User: The site on the bacillithiol system redox-active protein YtxJ mixes exposed hydrophobic side chains with arginines and histidines. How can an antibody Fv cover the greasy parts while satisfying their polar neighbors?

Target: MKGVLPLTSVEELDKLDAHSNEGEGVLIYKHSTRCFISTMAERRLKDWDTGVLPIYYLDLLRYRDVSNEVSRRYGIQHQSPQLLWIKGGKCVEHTSHHGVSSEEIMDWMSHA

Starting Fv: VH: DVQLQESGPSLVKPSQTLSLTCSVTGDSITDDYWSWIRKFPGNRLEYMGYVDDDGGAFYNPSLKSRISITRDTSKNQYYLDLNSVTTEDTATYYCANYGGAYWGQGTLVTVSA VL: DIVLTQSPATLSVTPGNSVSLSCRASQSVGDDLHWYQQKSHESPRLLIKFADELESGIPSRFSGSGSGTDFTLSINSVETEDFGMYFCQQIYTAHPTFGGGTKLEIK

A model of the two together, with the target as the first chain:
Amino acid sequence: MKGVLPLTSVEELDKLDAHSNEGEGVLIYKHSTRCFISTMAERRLKDWDTGVLPIYYLDLLRYRDVSNEVSRRYGIQHQSPQLLWIKGGKCVEHTSHHGVSSEEIMDWMSHA
Amino acid sequence: DVQLQESGPSLVKPSQTLSLTCSVTGDSITDDYWSWIRKFPGNRLEYMGYVDDDGGAFYNPSLKSRISITRDTSKNQYYLDLNSVTTEDTATYYCANYGGAYWGQGTLVTVSA
Amino acid sequence: DIVLTQSPATLSVTPGNSVSLSCRASQSVGDDLHWYQQKSHESPRLLIKFADELESGIPSRFSGSGSGTDFTLSINSVETEDFGMYFCQQIYTAHPTFGGGTKLEIK
Repeated sequence: MKGVLPLTSVEELDKLDAHSNEGEGVLIYKHSTRCFISTMAERRLKDWDTGVLPIYYLDLLRYRDVSNEVSRRYGIQHQSPQLLWIKGGKCVEHTSHHGVSSEEIMDWMSHA
Repeated sequence: DVQLQESGPSLVKPSQTLSLTCSVTGDSITDDYWSWIRKFPGNRLEYMGYVDDDGGAFYNPSLKSRISITRDTSKNQYYLDLNSVTTEDTATYYCANYGGAYWGQGTLVTVSA
Repeated sequence: DIVLTQSPATLSVTPGNSVSLSCRASQSVGDDLHWYQQKSHESPRLLIKFADELESGIPSRFSGSGSGTDFTLSINSVETEDFGMYFCQQIYTAHPTFGGGTKLEIK
């Protein structure tokens, strides 16, 4: 994926949390490289303008500990794939599976 | 390498429940979606439904009142139950992963009085 | 339901010639359209995923094109092993559907 920020450690999650106070916040995208549904989700996000809302990419198979911390910190049960909108240090929207798409992000922002 | 194998009865009487098992080897079923698909006489394919990565199920609306798809991650198996069958349910039943890369060999189920 | 209409229903071709098979969706499915081959007494075989991506192990004489509502499977220089049924499938919604199929047979 182009233009995304890697999320590979809990320290980076702390920076992400601070980044979420800027603009319209940030997105966390959880991806599994073994899961066909994650492949579909990645394709449905490929046209997203990361300048509008940045995406932090989390490889679930490599960084399971970071995925667990995301769930604990924001109170959202883990799913694969999963998209979370973090704004002001809180998860304000989330979706998973077939719901992960640029269209869903646009819908979230139209109701914000 | 991932392999899928259907098992269950080849003959079911009308009004009974058709129960099939898909056994998956070579990978865990917990991280993908798993489907049941059937082919009728005359080469028409019908997507019946799937179980997702957290055990939720999604069904073809035309079957919704009669179908149940479940899984058992400890056995690495998933299941089809189709209630109240008629002769129109006679078909070859396939299990497959959602992406369509892996299919079982199919099992013919005949519904006959 | 998203209805996929495949045409023609039957296509007769002499080996060595090229063919195109059509799949039309009742509403846009983006590029979430797969193509399968099914020969007699075999399971379906994935040929093309996401409208135009060739599945690993599939001969390069197969190709896919299209997006939205109109999709095409092309077979360049048909071989005798290519005869059988061809199905398109949309996976755009949580209720995937198949087309009615095209039978490819020897002329």

Expert: The starting design sets aromatic rings against Phe36, Ile37 and Met40, and carboxylates against Arg34, Arg43 and Arg44. The structures and binding effects, however believable, are all computed rather than measured. H: and L: mark the heavy and light chains, each numbered sequentially; target residues have no prefix.

User: What does H:Gly99Val + L:Asp32Gln + L:Ile91Ala + L:Tyr92Gln do?

Expert: H:Gly99 grazes Phe36, L:Ile91 rests on Phe36 and Met40, and Arg44 binds L:Asp32 and the L:Tyr92 backbone. Computed binding goes down, and no reliable pose emerges. Lost charge pairing and packing may both contribute.

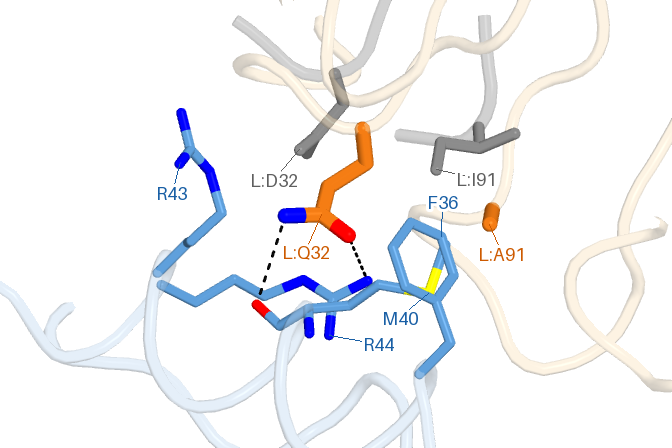
L:Ile91Ala and L:Asp32Gln near Phe36, Met40, Arg43 and Arg44, with old side chains gray, new ones orange and target residues blue. In every panel, a dashed line is a polar contact in that particular model; the description keeps to bonds found in a majority of the models.

User: And L:His95Pro?

Expert: This histidine has no lasting target contact. The candidate is a poorer predicted binder, with an uncertain pose. Proline might distort CDR-L3.

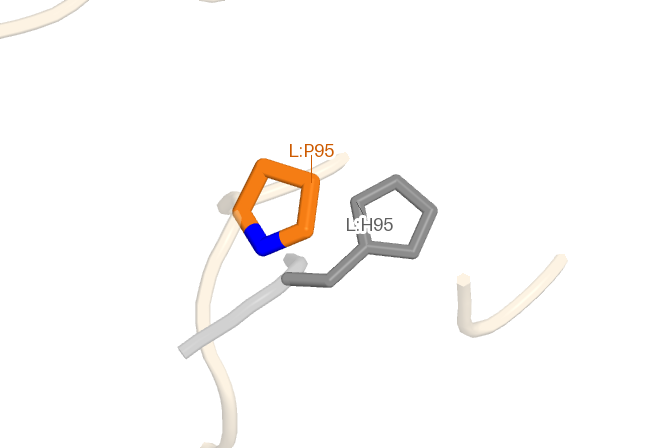
L:His95Pro, with no target residue close enough to draw.

User: What about H:Tyr33Phe?

Expert: The tyrosine lies against Ile37 and His97, hydrogen-bonding to the latter. Computed binding goes up sharply, making this the template, the best design so far. Phenylalanine keeps the packing, so the hydroxyl perhaps costs more to bury than its bond repays.

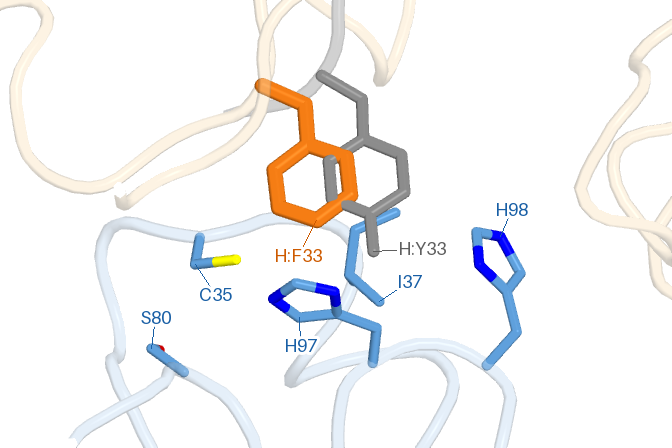
H:Tyr33Phe among Cys35, Ile37, Ser80, His97 and His98.

User: How does H:Asp54Glu fare?

Expert: The aspartate hydrogen-bonds to Gln79. Predicted binding holds level, and the template stays. Glutamate merely brushes His78, suggesting the original bond matters little.

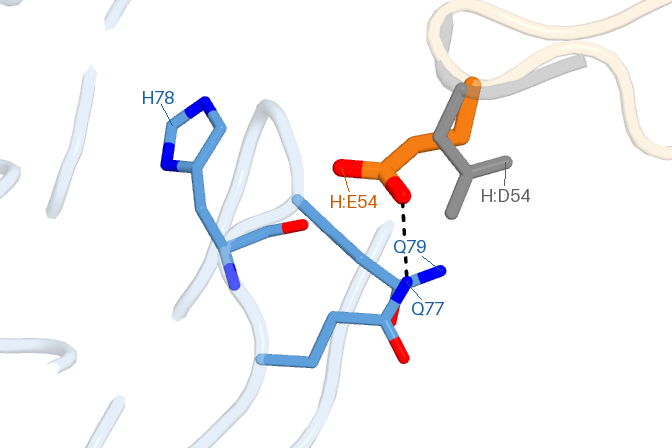
H:Asp54Glu beside Gln77, His78 and Gln79.

User: And H:Asp54Arg + H:Gly99Trp + L:Asp31Leu + L:Phe50Leu?

Expert: H:Asp54 bonds to Gln79, H:Gly99 skims Phe36, L:Asp31 pairs with Arg43, and L:Phe50 covers Phe36, Thr39, Met40 and Arg43. This is a much poorer predicted binder, lacking a dependable pose. Removing acids and adding arginine probably suits this basic surface badly, and tryptophan may crowd it.

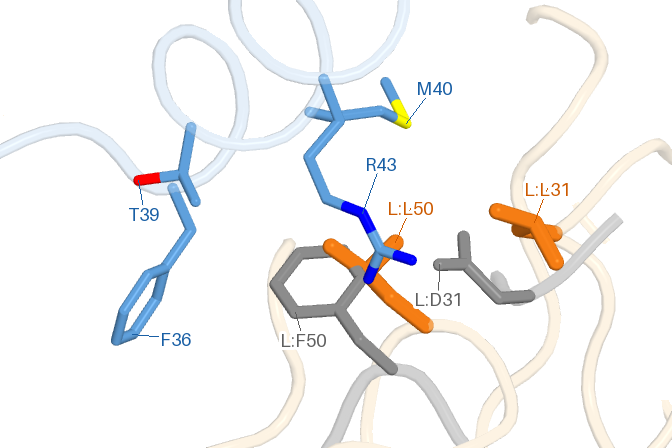
L:Phe50Leu and L:Asp31Leu near Phe36, Thr39, Met40 and Arg43.

User: What happens with H:Asp31Leu + H:Asp32Glu + H:Asp52Asn + L:Phe50Leu?

Expert: H:Asp31 pairs with Arg64, H:Asp32 touches Cys35 and bonds to the Phe36 backbone, H:Asp52 meets His97, and L:Phe50 spans the helix around Met40. The set is predicted to diminish binding. H:Leu31 reaches Arg34 and H:Asn52 keeps His97, but H:Glu32 loses the backbone bond, L:Leu50 releases Thr39 and Met40, and H:Tyr98 leaves Phe36. Thinner helix coverage may be responsible.

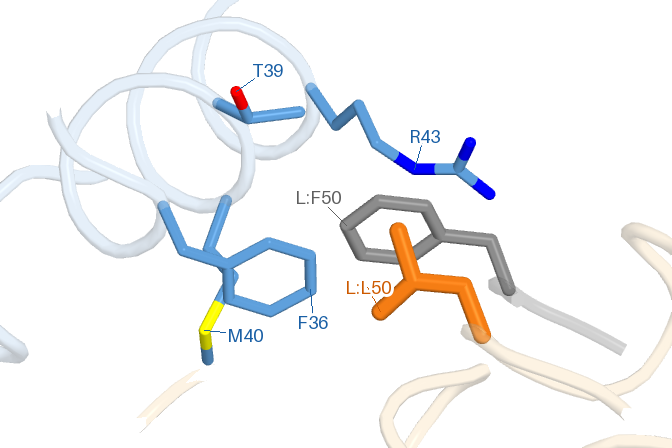
L:Phe50Leu facing Phe36, Thr39, Met40 and Arg43.

User: What about H:Tyr98Ser?

Expert: The tyrosine sits on Phe36 and Ile37 and hydrogen-bonds to His98. Computed binding goes down steeply, with no trustworthy pose. Serine is presumably too small to do either job.

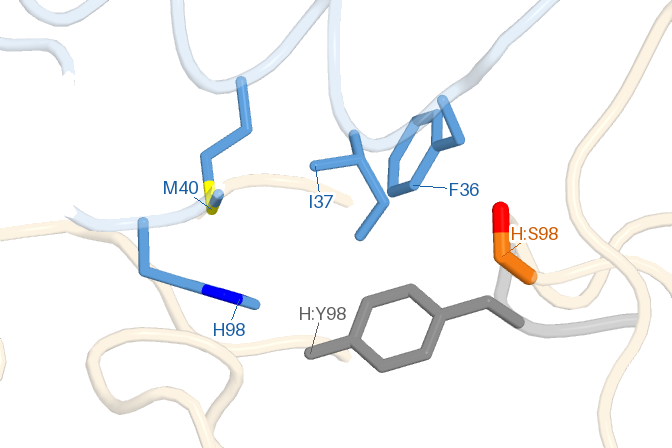
H:Tyr98Ser near Phe36, Ile37, Met40 and His98.

User: And H:Asp53Ser?

Expert: The aspartate nestles against Ser80, bonding to its backbone and to His97. The mutation is predicted to boost binding and joins the template. Serine keeps the backbone bond, while H:Asp54 trades its Gln79 bond for bonds to His97 and the Ser80 backbone. L:His34 loosens from Phe36. Less crowding of acids in CDR-H2 may explain the gain.

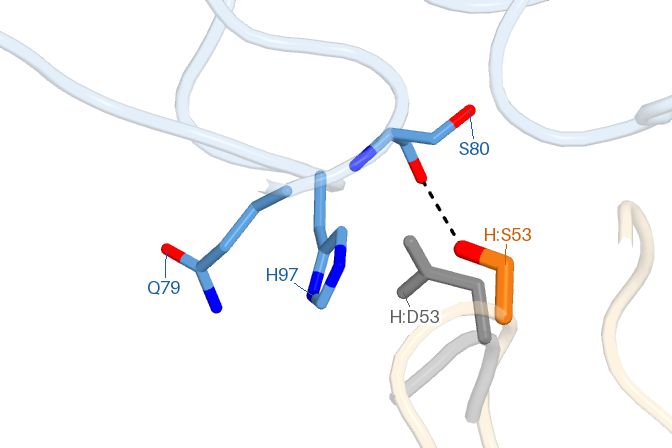
H:Asp53Ser beside Gln79, Ser80 and His97.

User: What does L:His34Lys do?

Expert: The histidine now only grazes Phe36. Computed binding hardly moves, so the template stands. Lysine grazes it too. Gains elsewhere, including L:Lys49 on Phe36 and L:Asp32 on Met40, may offset H:Asp32 losing Cys35 and the Phe36 backbone.

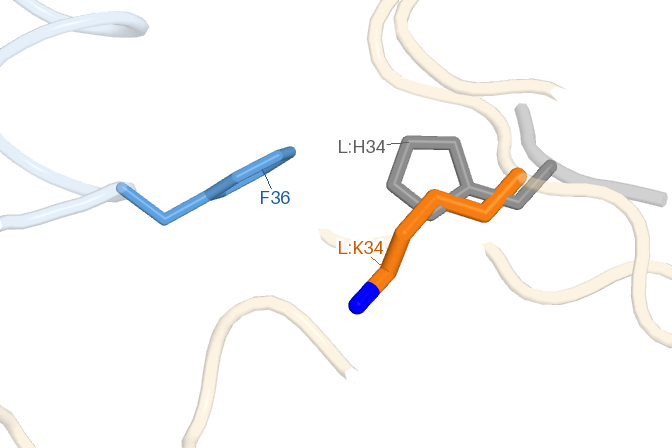
L:His34Lys next to Phe36.

User: And L:Ile91Leu?

Expert: Isoleucine presses against Phe36 and Met40. The candidate is an equivalent predicted binder and is not kept. Leucine makes the same contacts, so branching seems unimportant.

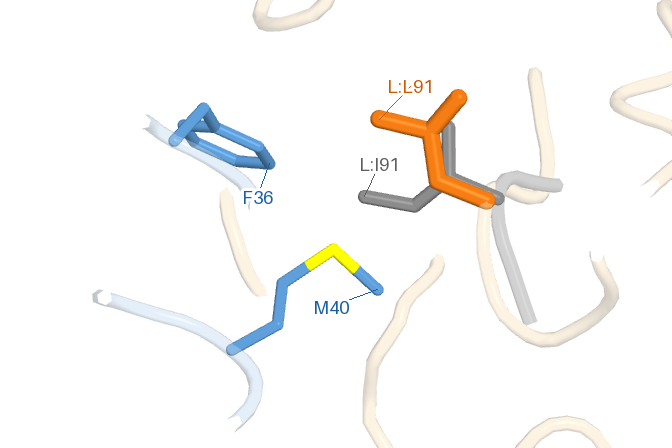
L:Ile91Leu beside Phe36 and Met40.

User: What about L:Ala94Ser?

Expert: Alanine touches His98. Predicted binding is about the same, and alanine stays. Serine preserves the contact, its hydroxyl apparently adding nothing.

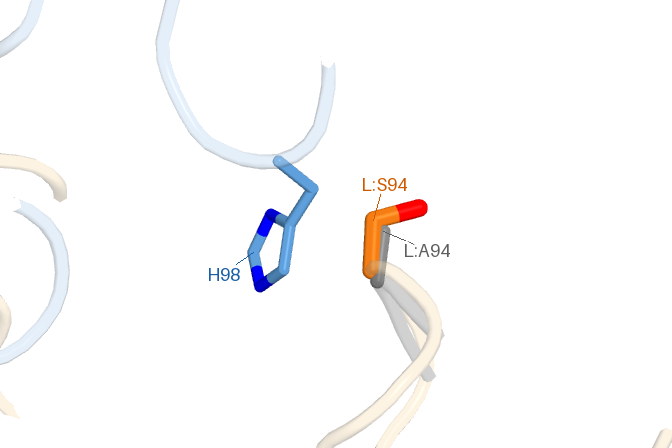
L:Ala94Ser next to His98.

User: How does H:Asp31Met + H:Asp52Asn + L:Asp32Ser + L:Phe50Tyr fare?

Expert: H:Asp31 meets Leu61 and Arg64, H:Asp52 touches His97, L:Asp32 pairs with Arg44, and L:Phe50 covers the helix. Together they are predicted to diminish binding greatly, leaving the pose unresolved. Lost salt bridges or a buried hydroxyl could be responsible.

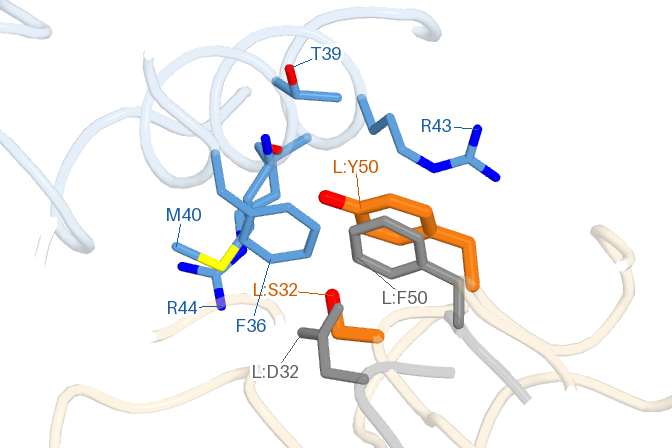
L:Phe50Tyr and L:Asp32Ser near Phe36, Thr39, Met40, Arg43 and Arg44.

User: And H:Asp31Leu + H:Ser53Met + H:Asp54Glu + L:His34Lys?

Expert: H:Asp31 meets Leu61 and Arg64, H:Ser53 bonds to the Ser80 backbone, H:Asp54 engages Gln79, Ser80 and His97, and L:His34 skims Phe36. This better predicted binder becomes the template.

H:Leu31 lies against Arg34 and Leu61, H:Met53 fits among Ser32, Cys35 and Ser80, H:Glu54 hydrogen-bonds to His78 and Ser80, and L:Lys34 settles on Phe36. H:Phe58 gains His97, L:Asp32 Met40 and L:Lys49 Phe36, though H:Asp32 loses its bond to the Phe36 backbone. Broader packing plausibly helps, but no single mutation can claim credit: H:Asp54Glu and L:His34Lys are each neutral alone on earlier templates.

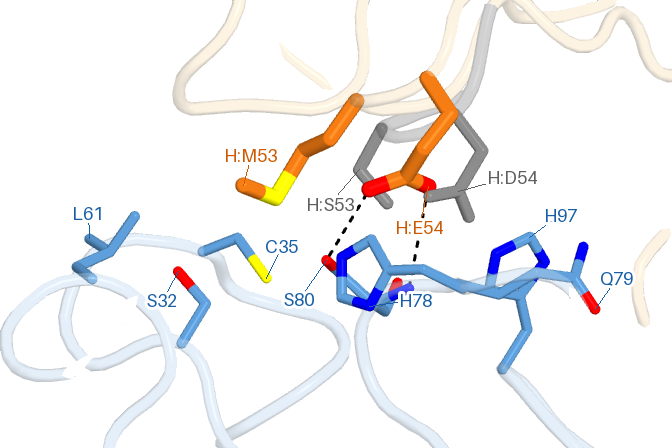
H:Asp54Glu and H:Ser53Met among Ser32, Cys35, Leu61, His78, Gln79, Ser80 and His97.

User: What does L:Asp52Asn do?

Expert: This aspartate has no stable partner on the target. Computed binding stays flat, as does the template. Asparagine finds no partner either, so this charge appears dispensable.

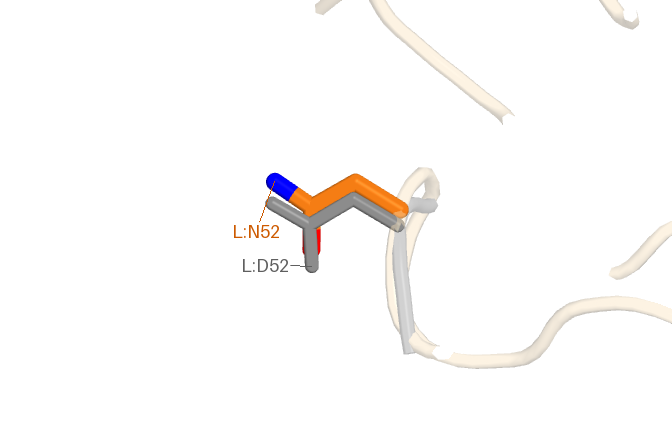
L:Asp52Asn, with no target residue within drawing range.

User: And L:Ile91Asn?

Expert: Isoleucine still leans on Phe36 and Met40. The mutation leaves predicted binding essentially unchanged and is not adopted. The packing disappears, but a backbone hydrogen bond to His98 may compensate.

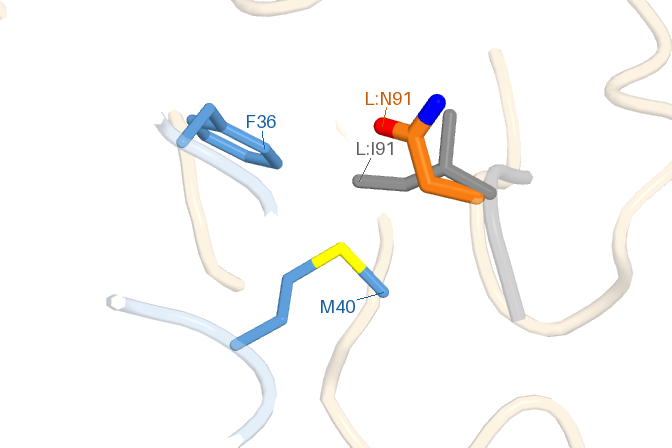
L:Ile91Asn near Phe36 and Met40.

User: What about H:Tyr98Ala?

Expert: Tyrosine still links Phe36, Ile37 and His98. Computed binding goes down. Alanine retains only Ile37, and a new contact between L:Ala94 and His98 seemingly cannot replace the ring and hydroxyl.

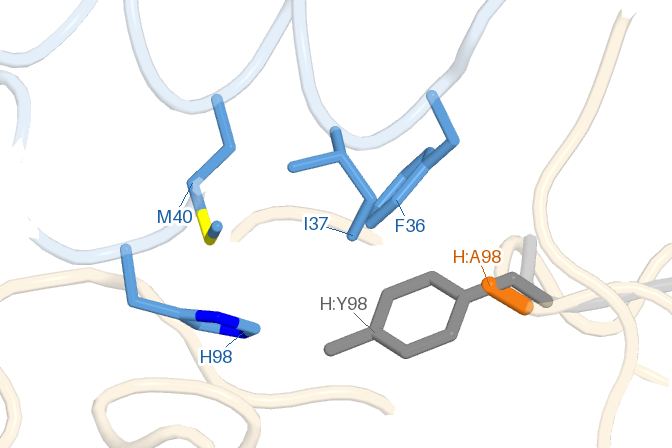
H:Tyr98Ala near Phe36, Ile37, Met40 and His98.

User: And H:Tyr98Lys?

Expert: It replaces that same ring on Phe36 and Ile37 and its bond to His98. The result is a far poorer predicted binder. Lysine keeps only Ile37, and although H:Phe33 gains Cys35, L:Asp32 loses Met40 and L:Thr93 its backbone bond to His98. Length apparently cannot substitute for the ring, and burying a charge probably adds a penalty.

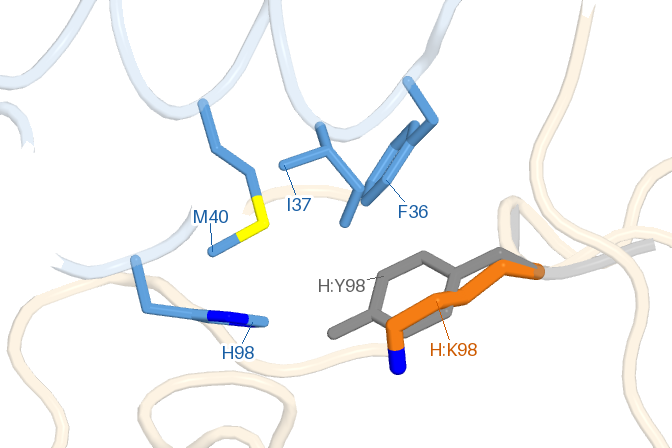
H:Tyr98Lys near Phe36, Ile37, Met40 and His98.

User: Which design comes out best?

Expert: The template carrying H:Asp31Leu + H:Tyr33Phe + H:Asp53Met + H:Asp54Glu + L:His34Lys. It is a far better predicted binder than the start, with a confidently modelled interface.

Final Fv: VH: DVQLQESGPSLVKPSQTLSLTCSVTGDSITLDFWSWIRKFPGNRLEYMGYVDMEGGAFYNPSLKSRISITRDTSKNQYYLDLNSVTTEDTATYYCANYGGAYWGQGTLVTVSA VL: DIVLTQSPATLSVTPGNSVSLSCRASQSVGDDLKWYQQKSHESPRLLIKFADELESGIPSRFSGSGSGTDFTLSINSVETEDFGMYFCQQIYTAHPTFGGGTKLEIK

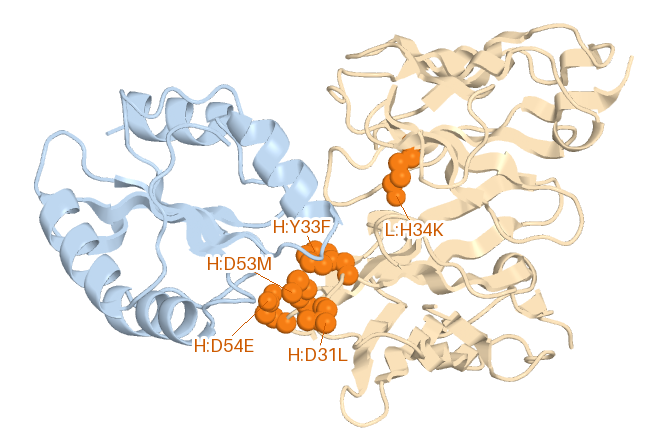
The final complex, with the target pale blue, the binder pale orange and side chains that differ from the start as orange spheres.

User: What does this target want from a binder?

Expert: The predictions favor an aromatic center: phenylalanine at H:33 against Ile37 and His97, and tyrosine at H:98 across Phe36, Ile37 and His98. L:Phe50 also covers the helix, though it is only ever replaced alongside other residues.

Around that center, the favored design keeps H:Asp27, L:Asp31, L:Glu53 and L:Asp32 paired with Arg34, Arg43 and Arg44. Serine beats aspartate at H:53, while methionine there, leucine at H:31, glutamate at H:54 and lysine at L:34 are favored as a group. L:52, L:91 and L:94 tolerate the substitutions tried alone.

The predictions argue against small or positively charged residues at H:98, tyrosine at H:33 and proline at L:95. Less certainly, they discourage enlarging H:Gly99 or removing the acids that face Arg43 and Arg44.